A binder for this site on a Flavobacteriaceae FAS1 domain-containing protein faces a mixed chemical problem. It must cover hydrophobic side chains on a helix and the neighbouring strands and loops, while accommodating the charges and exposed backbone among them.

Target sequence: MDSNKSIVKNTENSENHKTLLAVMRASDLEEVLGYDGPFTLFAPTDKAFDKLSDATMDELLDPRNKKKLYALMTYHIVAGNFSASKILKAMCRGNGKAVFTTVNGNELTATMNGVDIIITDSFGNTAKIISADANQCNGVIHEIDSVIRPSRL

Starting minibinder, 88 residues: SLLFRMLRRVESMPDRDFDFVASVAYKASLRFGRLISEEGRVTEELRREAAEYARELENDIEDPRERELIVRLFREHMEEFFEAAERQ

Nothing here was measured: all structures and outcomes are computed predictions. Each variant mutates the template, meaning the best binder design so far.

## Variant 1: L30R, L57I

If the binder carries L30R and L57I, does its binding get stronger?

Prediction: Yes, it gets stronger. On binder helix 2, L30 only grazes the target. R30 rests against target V115 and I130, forms a salt bridge with D116 and hydrogen-bonds to the backbone of I129 and I130. Arginine's long, positive side chain plausibly suits these acceptors, although its effect is not separated from that of L57I, away from the interface on helix 3. This variant becomes the template.

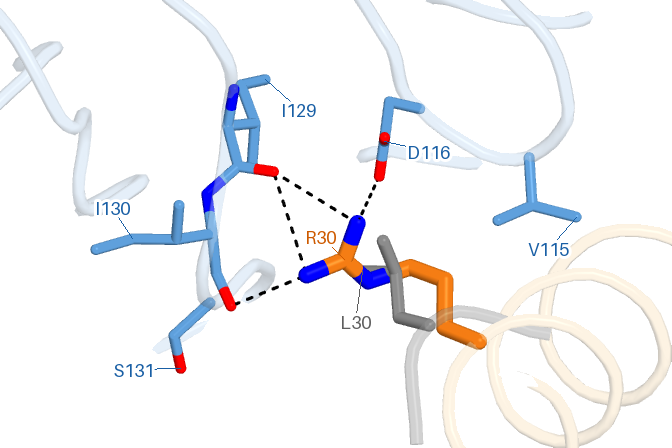
L30R beside target V115, D116, I129 and I130, with the old side chain gray, the new one orange and target residues blue. Here and below, any dashes link polar atoms that lie close in one sampled model; the text follows the consensus of the predictions, so the two can differ.

## Variant 2: L7F, S29A

Is the variant with L7F and S29A a stronger binder than the template, or a weaker one?

Prediction: A much weaker one. In the template, binder L7 on helix 1 meets target L88, and binder S29 meets target V115. The variant yields no reliable bound structure, so crowding by the larger phenylalanine is only a guess.

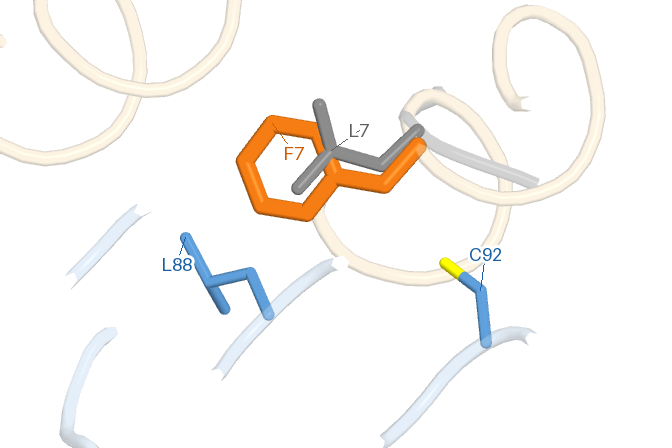
L7F near target L88 and C92.

## Variant 3: D60F

Would the binder lose grip on the target with D60F?

Prediction: No, its grip tightens greatly. Neither residue at this helix 3 position keeps contact with the target, and binder R8 loses its packing against target C92. The contacts do not explain the gain, which might arise within the binder's own fold. D60F joins the template.

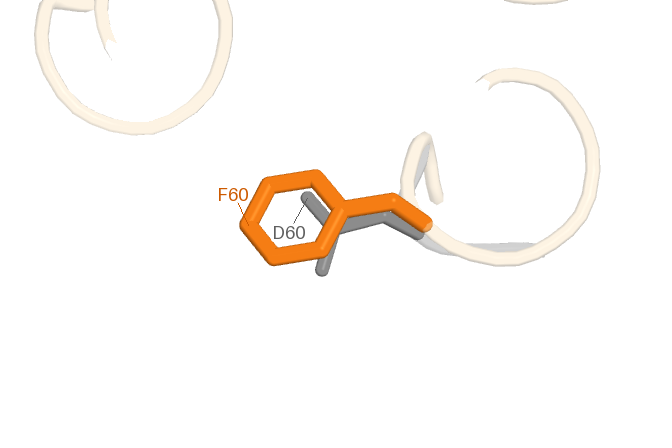
D60F, with no target residue near enough to draw.

## Variant 4: L3F, L7V, A22G, F81V

For binding, are L3F, L7V, A22G and F81V together an improvement or a regression?

Prediction: A large regression. Template L7, A22 and F81 touch target L88, S85 and V115 respectively, while binder L3 just brushes target M112. The variant cannot be placed with confidence. Three contacting side chains shrink, and glycine may destabilize helix 2, but no single mutation can be blamed.

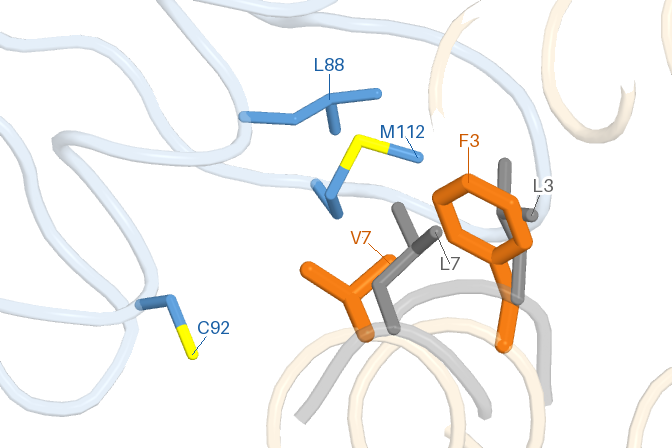
L7V and L3F with target L88, C92 and M112.

## Variant 5: F4L

Which way does affinity move with F4L?

Prediction: It stays roughly put. On helix 1, binder F4 covers target M91, C92, G96 and M112, whereas leucine keeps only the methionines. Binder S1 and L3 gain contacts with target M112 and L88 respectively, perhaps compensating. The template keeps F4.

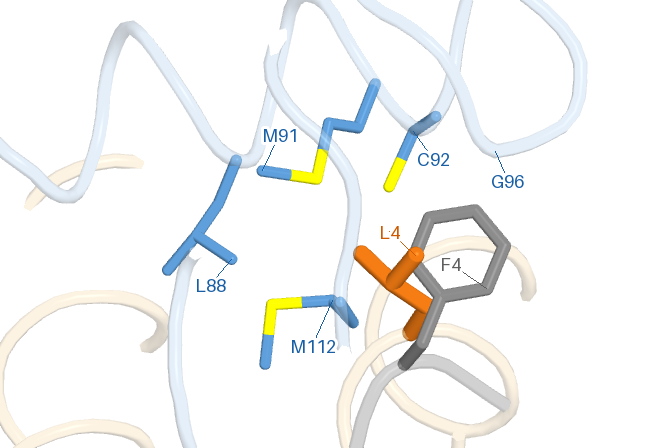
F4L facing target M91, C92, G96 and M112.

## Variant 6: Y26F, R30F

Is binding worse or better with Y26F and R30F?

Prediction: Far worse. Template Y26 lies against target A84, L88 and I117, and template R30 pairs with target D116. The mutations remove both a hydroxyl and a charged hydrogen-bond donor. Either loss could matter, and no dependable complex emerges to distinguish them.

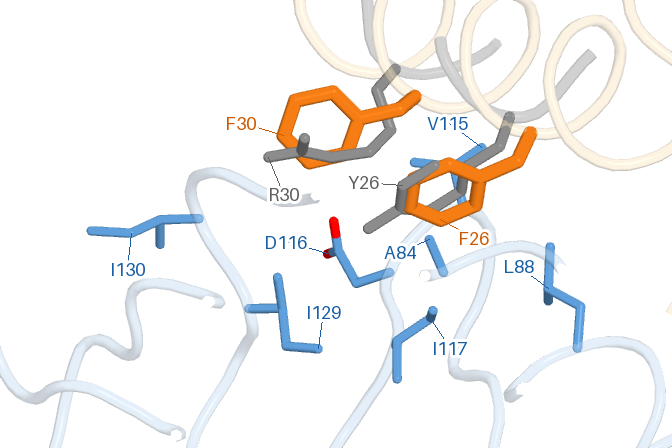
Y26F and R30F among target A84, L88, D116, I117 and I130.

## Variant 7: S1Y, R30Y

Would a binder carrying S1Y and R30Y bind more strongly?

Prediction: No, it would weaken sharply. Template S1 hydrogen-bonds to the backbone of target G114, and template R30 to that of target I130. Where the tyrosines would sit is uncertain. Tyrosine cannot replace the salt bridge to target D116, a plausible cost, though extra bulk at the binder's tip may also hurt.

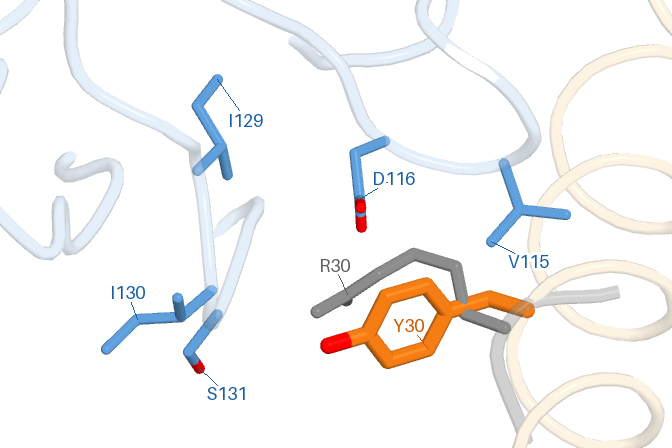
R30Y beside target V115, D116 and I130.

## Variant 8: F4I, R8M, D19Y, G33A

Which better describes the variant with F4I, R8M, D19Y and G33A: stronger than the template, or weaker?

Prediction: Stronger. On binder helix 1, I4 retains target M91 and M112 but releases C92 and G96. Binder M8 settles against target C92 and N95, where arginine hardly reached C92.

On helix 2, binder Y19 trades aspartate's hydrogen bond to target S85 and salt bridge to K86 for packing across S85, K86 and K89. Binder A33 adds a methyl against target V115 and should favor a helix more than glycine does. Broader nonpolar contact may explain the gain. All four mutations enter the template.

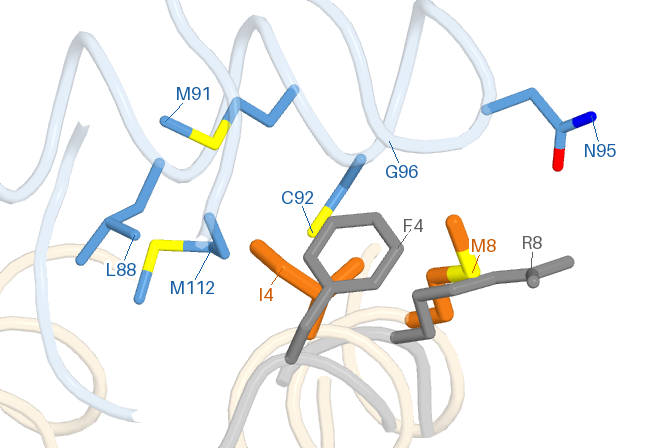
F4I and R8M with target M91, C92, N95 and M112.

## Variant 9: I4L, Y19D, S29N, P64E

Does the grip loosen with I4L, Y19D, S29N and P64E?

Prediction: No, it stays about the same. Binder L4 keeps both target methionines, and binder N29 still touches target V115. Binder D19 restores polar bonds to target S85 and K86, possibly offsetting the lost ring. Position 64 on helix 4 stays off the interface. The template is unchanged.

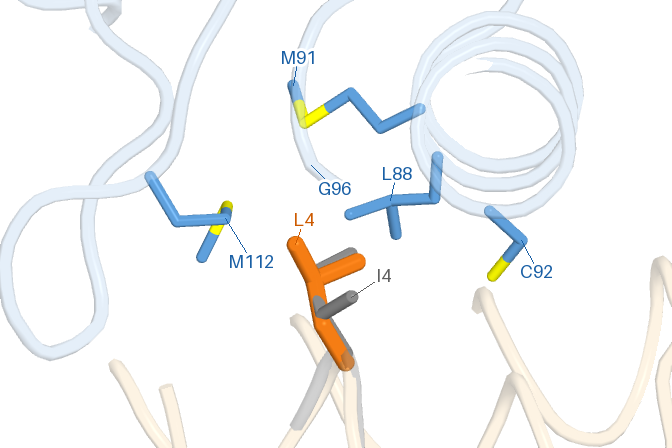
I4L facing target M91 and M112.

## Variant 10: F18Y, R30L

Do F18Y and R30L improve binding or set it back?

Prediction: They set it back. Either ring at binder position 18 meets target K89. Binder L30 touches target V115 but gives up the salt bridge to D116 and the backbone bonds to I129 and I130. That loss seems the likelier cause, though the mutations come together and binder E11 also leaves target C92.

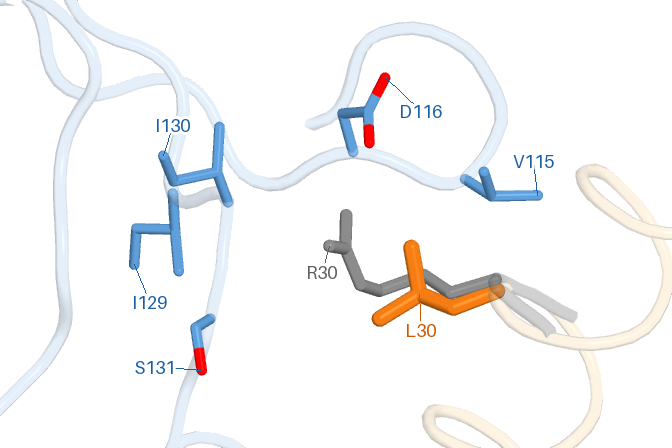
R30L beside target V115, D116, I129 and I130.

## Variant 11: Y26R

In which direction does Y26R move the affinity?

Prediction: Downward. Binder R26 still reaches target A84 and L88 but misses I117. Nearby, binder S29 loses target V115, and binder R30 loses its bonds to the target backbone. The aromatic ring apparently fills this hydrophobic patch better and helps position its neighbours.

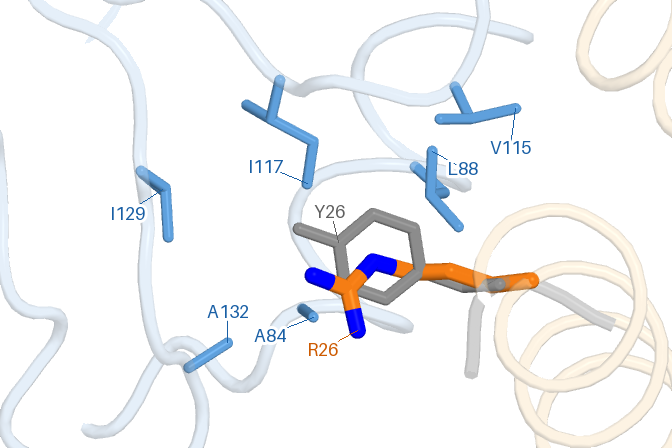
Y26R among target A84, L88, V115 and I117.

## Variant 12: I4F

Is binding worse or better with I4F?

Prediction: Neither; it is essentially unchanged. The ring regains target C92 and G96 alongside the methionines, while binder L3 and M8 lose target L88 and N95 respectively. As with leucine, covering the methionines seems sufficient. The template keeps I4.

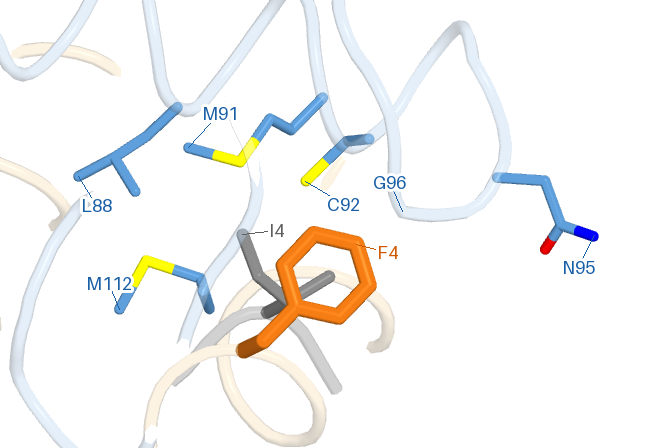
I4F facing target M91, C92, G96 and M112.

## Variant 13: L3A

If the binder carries L3A, does binding strengthen?

Prediction: No, it remains about the same. Binder L3 leans on target L88, whereas alanine makes no lasting contact. This interaction looks dispensable, perhaps because binder L7 and Y26 also cover that leucine. L3 stays in the template.

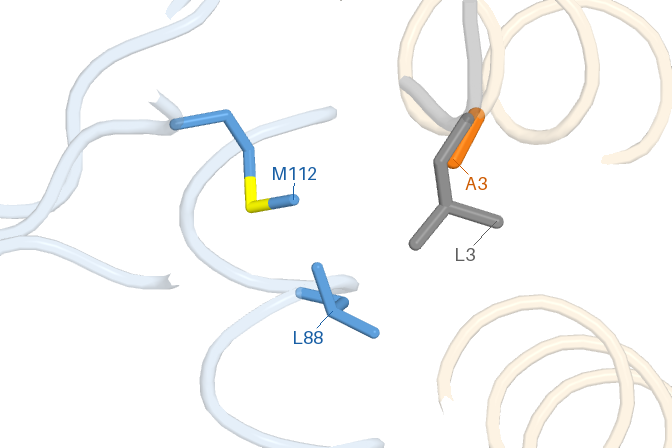
L3A near target L88 and M112.

## Variant 14: F81M

Does F81M make a stronger binder or a weaker one?

Prediction: Neither; it binds comparably. On helix 4, binder F81 rests on target V115, which methionine only skims. A salt bridge appears between binder E11 and target R93, so the lost packing may be either minor or offset. The template retains F81.

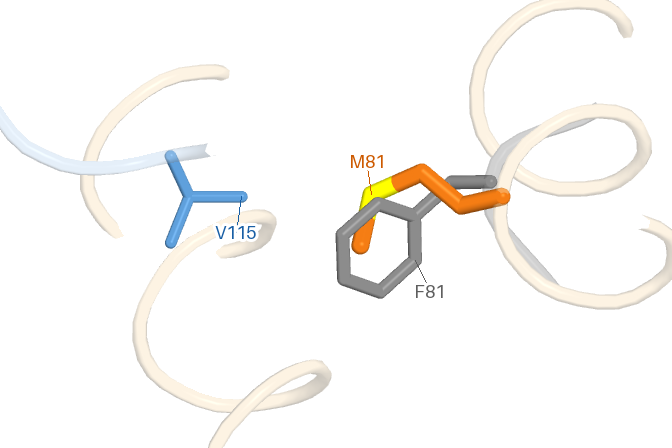
F81M beside target V115.

## Variant 15: I4L, M8R, Y19D, S29D

Would I4L, M8R, Y19D and S29D cost the binder any grip?

Prediction: No, its grip is much the same. Binder L4 and D29 preserve their positions' contacts, and binder R8 keeps target C92 but not N95. Binder D19 again exchanges ring packing for polar bonds to target S85 and K86. These positions appear tolerant, at least in combination, and the template stands.

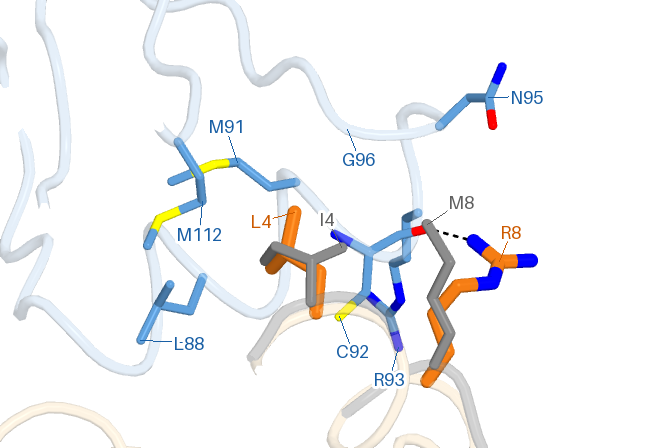
I4L and M8R with target M91, C92, N95 and M112.

## Variant 16: E11F, A22E

In binding terms, is the E11F and A22E pair an improvement or a regression?

Prediction: A large regression. Binder F11, in a loop, extends its position's contact from target C92 to K89 and R93. Binder E22 adds a hydrogen bond to target S85, which alanine simply rests against, and reaches L88. Meanwhile binder L3, Y19 and A33 lose target L88, K86 and V115 respectively. A bulky charge replacing alanine may shift helix 2, but neither mutation is tested alone. New contacts need not mean better predicted binding.

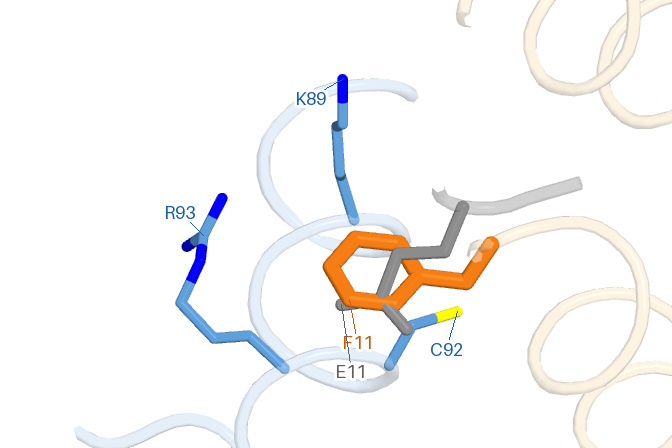
E11F near target K89, C92 and R93.

## What the predictions favor

The best design is variant 8, predicted to bind far better than the start. It carries F4I, R8M, D19Y, L30R, G33A, L57I and D60F.

Final sequence: SLLIRMLMRVESMPDRDFYFVASVAYKASRRFARLISEEGRVTEELRREAAEYAREIENFIEDPRERELIVRLFREHMEEFFEAAERQ

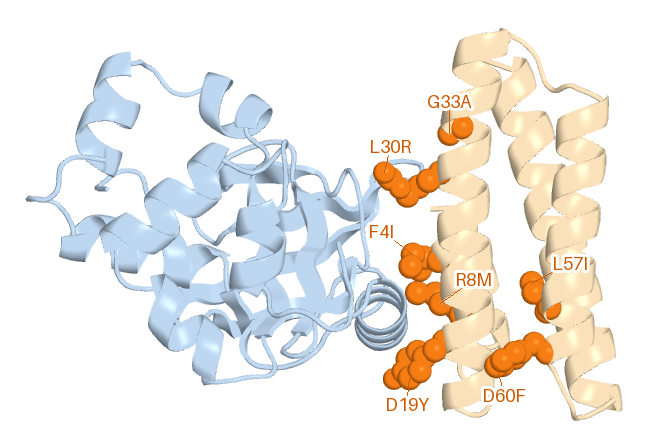
The final complex, with the target pale blue, the binder pale orange and side chains that differ from the start as orange spheres.

Binder helix 2 carries much of the interface. The predictions favor arginine at 30, facing target D116 and the nearby backbone, and tyrosine at 26, over target A84, L88 and I117. The best design also has small alanines at 22 and 33, and pairs its D15 with target K89.

Helix 1 supplies hydrophobic cover, with leucine at 7 against target L88 and isoleucine, leucine or phenylalanine at 4 against target M91 and M112. Away from the interface, phenylalanine is strongly favored over aspartate at 60. Binder positions 3, 8, 19, 29 and 81 tolerate some variation.

The predictions argue against arginine at 26 and against leucine or aromatic residues at 30. Replacing binder L7 or A22 also looks risky, although the evidence at 7, 22 and 30 comes only from combined mutations.